# Designing a nanobody against a gamma-glutamylcyclotransferase family protein

The target is a gamma-glutamylcyclotransferase family protein from Gammaproteobacteria.

Target sequence: MKNRVAVYGTLKQGLANHHYLEKARFLGKDSVTNLVLYDLGPYPGAKLATSKGIEIEIYEVDSLTLAQLDQLEGVNRQNNEQGLYYRTQLKTRLGPAWVYIYNPSVNDRTPIRQGGWPLEKI

Starting nanobody, numbered sequentially: EVQLVESGGGVVQPGGSLRLSCAASGFTISTARLYWYRQAAGIERELIASINIDGYTFYVDSVKGRFTISRDNSENTMYLQMNSLRAEDTGLYYCTAALMKYVNGRWTEGIYWGQGTLVTVSS

Backbone model:
């Protein structure tokens, strides 16, 4: 069974965790307005909230790869609220895709409401 | 209490080598995602290398082939071996750990930083 996954962080091409997707089929890029990112340092977290466009990459993955991503992201499929992240469906121009949403609070972090992670530096 | 303490920085000539250490306490390093960052004067910290819990290593292009990240679980210490050093490698080097913690029935996360060790590459 094939799934679509939208990624915005370390799973993107050229970044630290992309090797989890090296056998996955890259489907394309999109910019979505229902994610906001937060820079946590080594990686970002996403919340479902209105933005001016967050860059994502979309991959087609098999069930084994999806399970490996769930493990990487600390997902608890039995109780989404108990994982570090949970995944939910996100509308994209390439169809619905899974996206990982960060459960812990980001109240002490500056939102990224446009563009992506990692941040361009001044 | 989680603490990270970097050491091994110093002054070295171009082409030289240094090994940085990051001694961890309050957690077992094999349970954390571990990172090295560096910060040159007037610039934001940049990730340069990481090692995941499963041992997978990542390097940015500017250090690939010259730097090696590793960990020694028996010493609870992460290392950065830096070879073929260049002037642009000058900066403060920080280690970072990301830990998953189970608190009040939920998985949460602690991200911890050391205070840094200075590396100066100069003639």

All structures here are modelled, so every effect on binding is a prediction rather than a measurement.

## The CDR3 and CDR2 loops

Problem: How does W107→T, in CDR3, affect the bound state?

Solution: It is predicted to be stabilised, and this mutant becomes the parent sequence. Threonine keeps the backbone pairing with target Q82, adds a hydroxyl bond to that same backbone, and rests against target G83 and L84. A small polar residue seems to suit this loop, although binder Y37 loses its hydrogen bond to target G41.

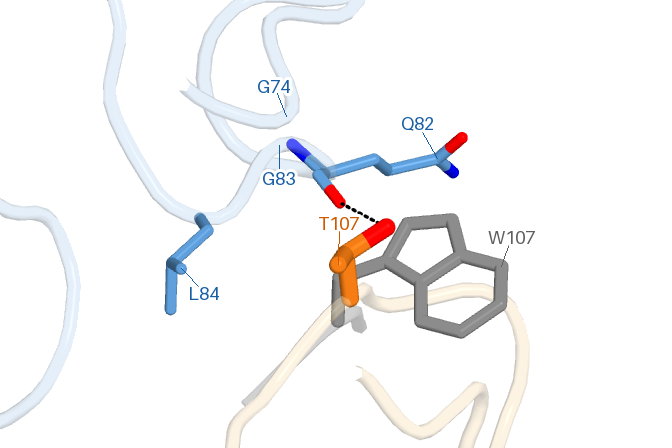
W107→T beside target Q82, G83 and L84, with the old side chain gray, the new one orange and the target's residues blue. Throughout, dashed lines are the polar contacts of just the one model drawn; the discussion ignores those that don't recur across predictions.

Problem: Is binding lost with N52→S/M100→D/E109→D?

Solution: Yes, predicted binding declines sharply, and no reliable pose emerges. In the parent sequence, N52 and E109 hydrogen-bond to target N17 and Y43 respectively, while M100 lies against target G74 and L84. Shorter side chains may fail to reach, but no single mutation can be blamed.

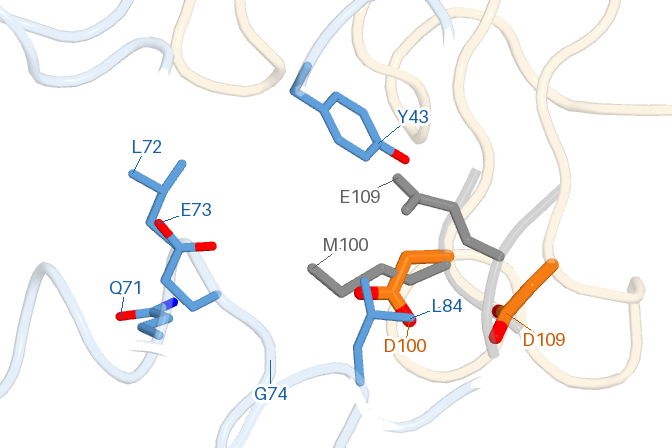
E109→D/M100→D, laid onto the earlier pose, near target Y43, G74 and L84.

Problem: Say whether L99→E, in CDR3, hurts or helps binding.

Solution: It is predicted to help, and joins the parent sequence. Neither side chain touches the target steadily, so the contacts leave the gain unexplained.

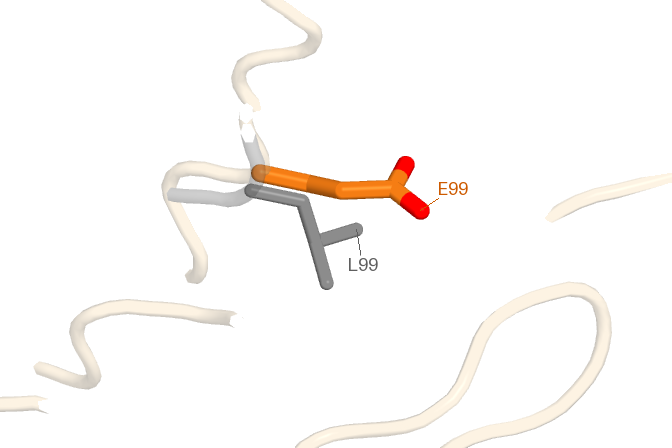
L99→E, with no target residue close enough to draw.

Problem: Is the CDR2 mutant F58→I better, worse or tied?

Solution: Far worse in the prediction, with no dependable pose. The phenylalanine lies against target L15 and A16, and a branched side chain probably cannot replace its flat ring.

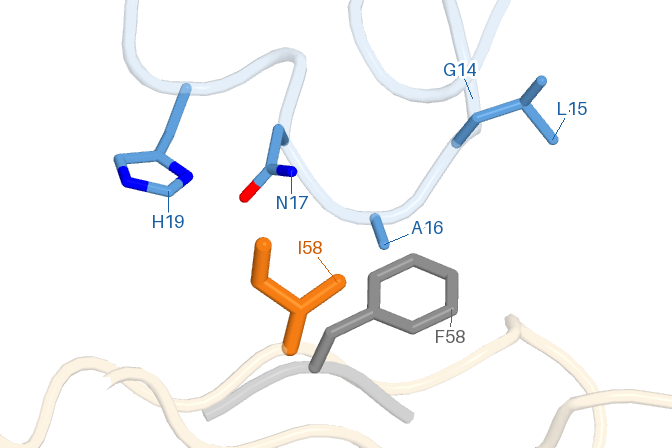
F58→I near target G14, L15 and A16.

## Around the target's P42 and Q82 loops

Problem: What does Y56→R/M100→L/T107→P do to the bound state?

Solution: The modelled complex is strongly destabilised. Arginine gains a hydrogen bond to target H19, but leucine loses methionine's contact with target G74, and proline gives up both bonds to target Q82. Proline's lack of an amide hydrogen and a hydroxyl may contribute, despite new hydrogen bonds elsewhere.

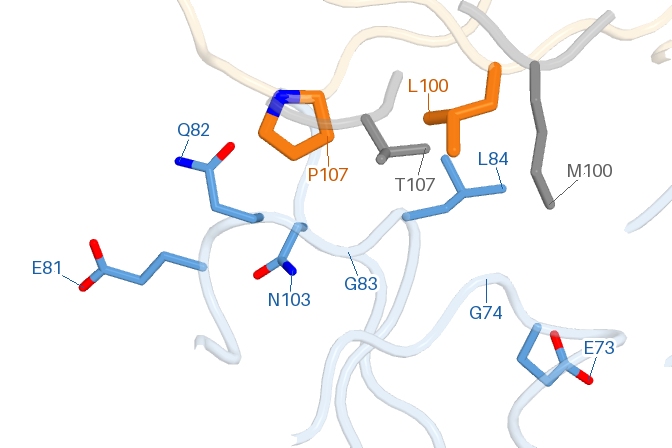
T107→P/M100→L near target G74, Q82 and L84.

Problem: Is binding lost with Y35→F/T96→I/I111→L?

Solution: Yes, it is expected to decline. In CDR1, F35 keeps target P42 and adds Y43. In CDR3, I96 only grazes target P42, while L111 loses it and retains target L40 and Y43. Isoleucine's shape may fit this hydrophobic patch better at 111, though that change is not isolated.

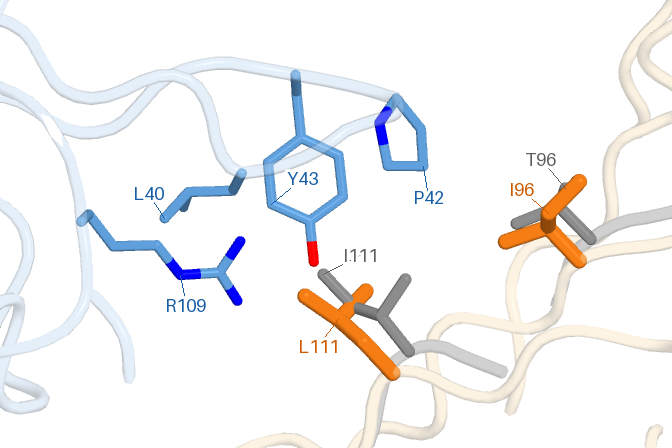
I111→L/T96→I near target L40, P42 and Y43.

Problem: Does T107→P/T108→S/I111→L hurt or help?

Solution: It hurts predicted binding badly. Proline again forfeits the bonds to target Q82, and L111 retains only target L40. Serine, like the threonine before it, merely brushes target L84 and P104, which makes the other two mutations likelier causes.

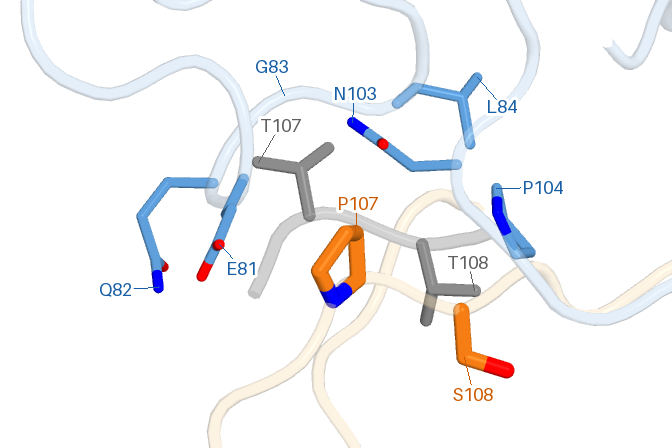
T107→P/T108→S near target Q82, L84 and P104.

Problem: Tag the CDR3 mutant E109→V as better, worse or a tie.

Solution: Worse, as computed. Valine still touches target L84 but cannot make glutamate's hydrogen bonds to target Y43 and Y102. These tyrosines appear to want a polar partner.

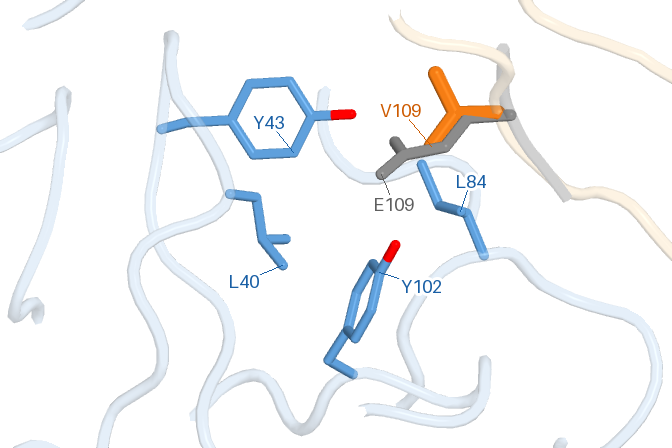
E109→V near target Y43, L84 and Y102.

## Target L15, A16 and H19, and the Q82 loop

Problem: How would you characterise the impact of Y35→F/S50→V/F58→Q on the bound state?

Solution: It is predicted to be greatly destabilised, leaving no trustworthy pose. In the parent sequence, Y35 meets target P42 and S50 just skims target A16. Losing the F58 ring from target L15 and A16 is a plausible cause, given the result for F58→I.

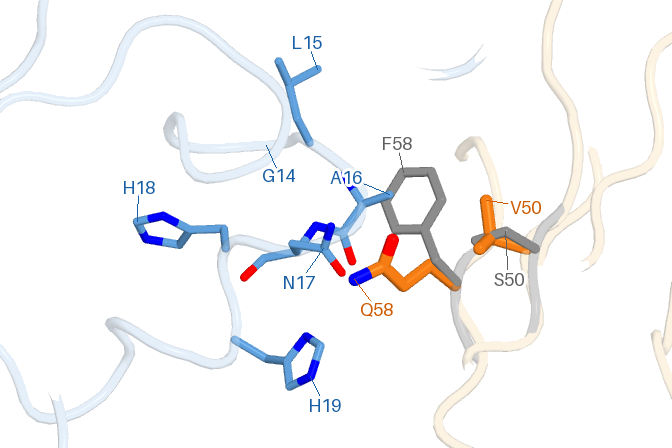
F58→Q/S50→V, laid onto the earlier pose, near target L15 and A16.

Problem: Is binding lost with Y56→L, in CDR2?

Solution: Yes, modelled binding declines. Leucine still touches H19, on a target helix, but tyrosine's aromatic face probably matches the histidine ring better.

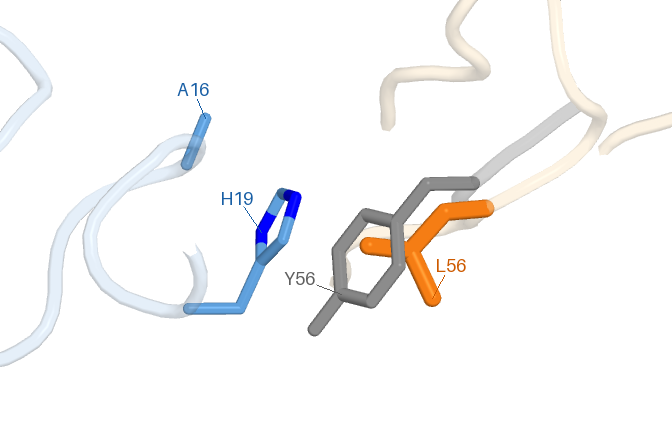
Y56→L near target A16 and H19.

Problem: Say whether R33→V/Y56→T/T107→L hurts or helps.

Solution: It is predicted to hurt. Valine drops arginine's bond to the backbone of target L72, and T56 hardly reaches target H19. Leucine keeps the backbone pairing with target Q82 and adds contact with target G74, but lacks the hydroxyl bond. Any of these losses could contribute.

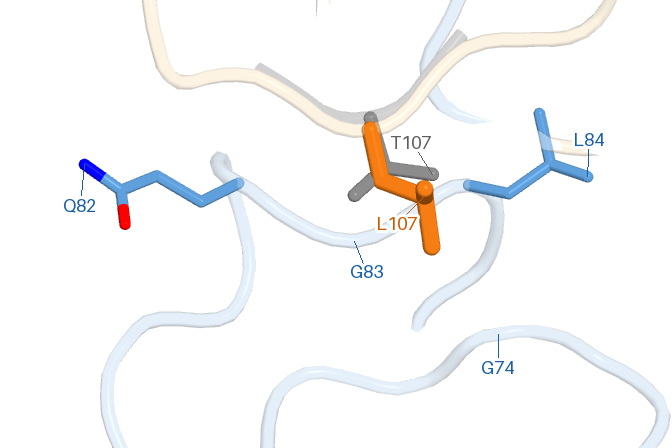
T107→L near target G74, Q82 and L84.

Problem: Is Y56→D better, worse or a tie?

Solution: Far worse, by prediction. Aspartate only skims target H19 and Y20, and binder N52 loses its bond to target N17. A short, charged side chain seems a poor substitute for the ring's broad surface.

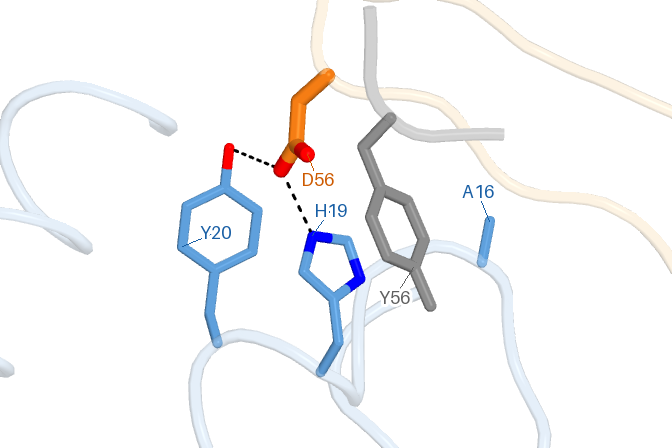
Y56→D near target H19 and Y20.

Problem: How does the bound state respond to T107→Y?

Solution: It is destabilised in the model. Tyrosine reaches target G74 and preserves the backbone pairing with target Q82, yet the side-chain bond to Q82 disappears. Extra bulk apparently offers less here than a hydroxyl held close to the backbone.

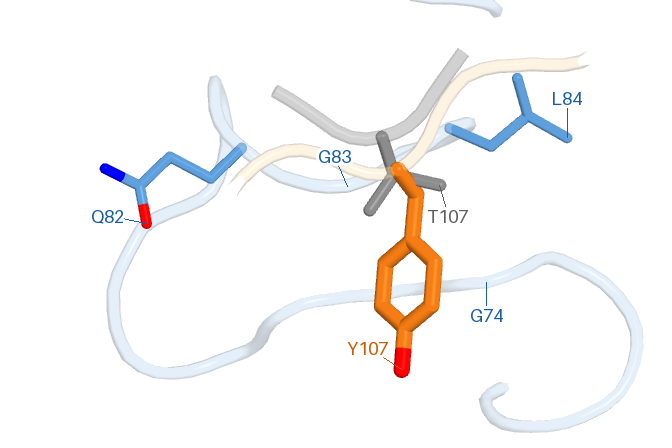
T107→Y near target G74, Q82 and L84.

Problem: Does Y56→Q cost any binding?

Solution: Yes, predicted binding falls, even though glutamine both touches target H19 and hydrogen-bonds to it. This suggests that the aromatic ring is worth more than an added polar contact.

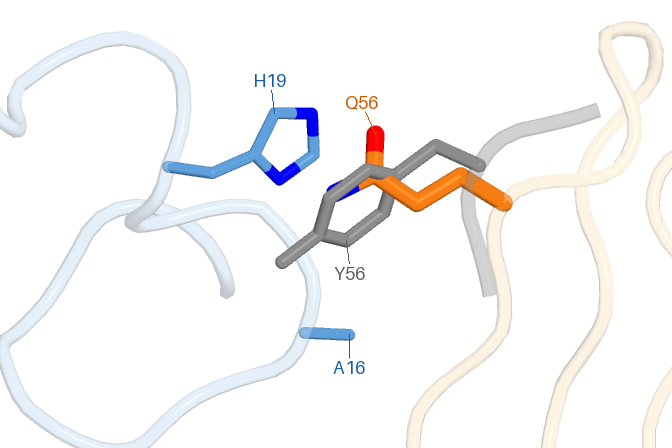
Y56→Q near target A16 and H19.

## The target's tyrosine pair and G14–A16 loop

Problem: Does R33→V/I53→K/E109→N hurt or help?

Solution: It is predicted to help, and all three mutations enter the parent sequence. Asparagine keeps glutamate's hydrogen bonds to target Y43 and Y102 without the charge. Neither V33 in CDR1 nor K53 in CDR2 makes steady contact, and the bonds to target L72 and N17 are lost. The contacts do not explain the gain, and no one mutation can take the credit.

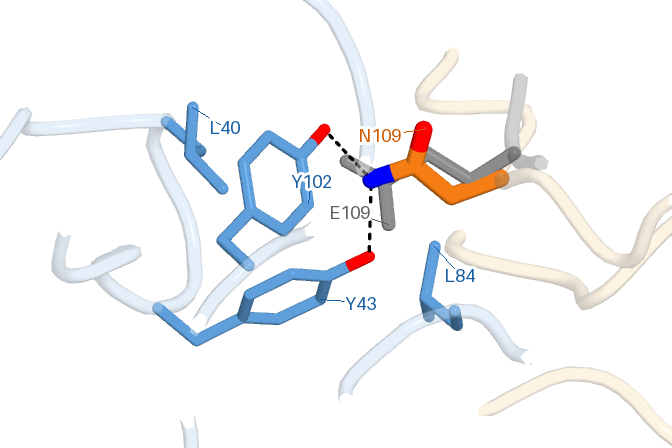
E109→N near target Y43, L84 and Y102.

Problem: Tag F58→L as better, worse or a tie.

Solution: Far worse, as computed, and the pose becomes uncertain. In the parent sequence, the ring spans target G14, L15 and A16. Leucine fares as isoleucine does, so hydrophobicity alone seems insufficient.

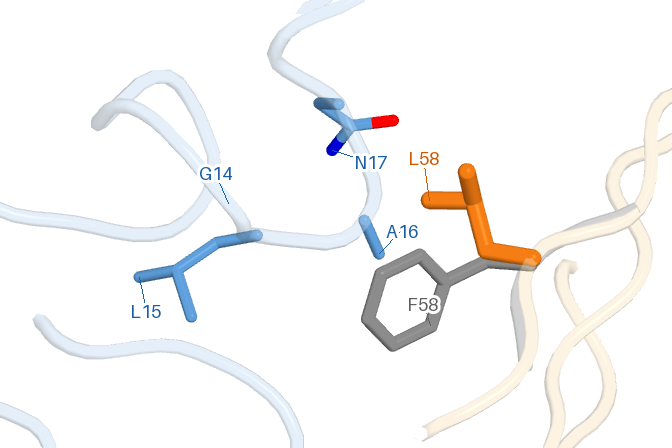
F58→L, laid onto the earlier pose, near target G14, L15 and A16.

Problem: What is the impact of Y56→F/F58→L/R106→T on the bound state?

Solution: It is predicted to be severely destabilised, with no reliable pose. The mutations remove the hydroxyl from the ring beside target H19, the ring over target G14–A16, and the arginine bonded to target E81's backbone. F58→L could account for the result alone, so the other two cannot be judged.

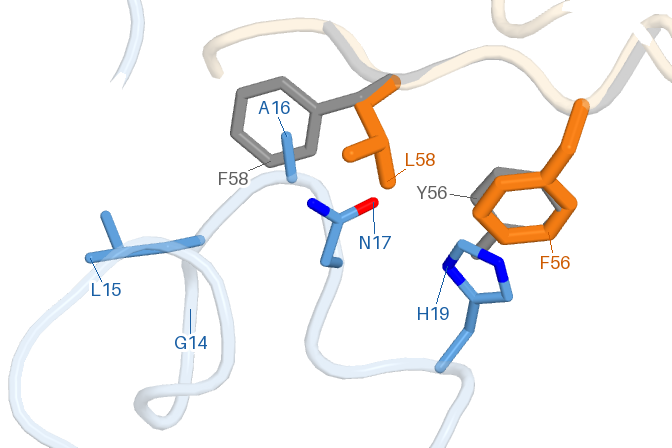
F58→L/Y56→F, laid onto the earlier pose, near target L15, A16 and H19.

## The whole interface

The best design carries R33→V/I53→K/L99→E/W107→T/E109→N and is predicted to bind far better than the starting nanobody.

Final sequence: EVQLVESGGGVVQPGGSLRLSCAASGFTISTAVLYWYRQAAGIERELIASINKDGYTFYVDSVKGRFTISRDNSENTMYLQMNSLRAEDTGLYYCTAAEMKYVNGRTTNGIYWGQGTLVTVSS

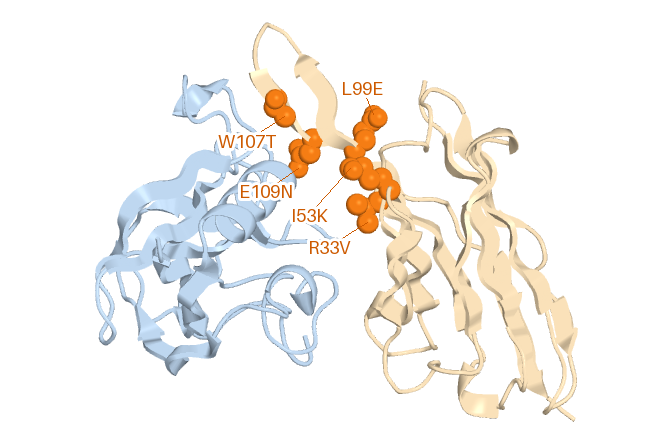
The final complex, with the target pale blue, the binder pale orange and the side chains that differ from the start as orange spheres.

The predictions favor two aromatic residues in CDR2: F58 over target G14–A16, and Y56 against target H19. In CDR3 they favor threonine at 107, paired with the backbone of target Q82, although its extra hydroxyl bond is not evident in the final model. Binder position 109 does best with a polar side chain, asparagine or glutamate, that reaches target Y43 and Y102.

Around these, binder Y35 and I111 cover the target's P42 loop, M100 lies along target E73, G74 and L84, and binder R106 bonds to target E81's backbone. These four are changed only in combinations, so the case for keeping each is less certain. The predictions argue against nonaromatic residues at binder positions 56 and 58, proline or bulky rings at 107, and a side chain at 109 that cannot hydrogen-bond.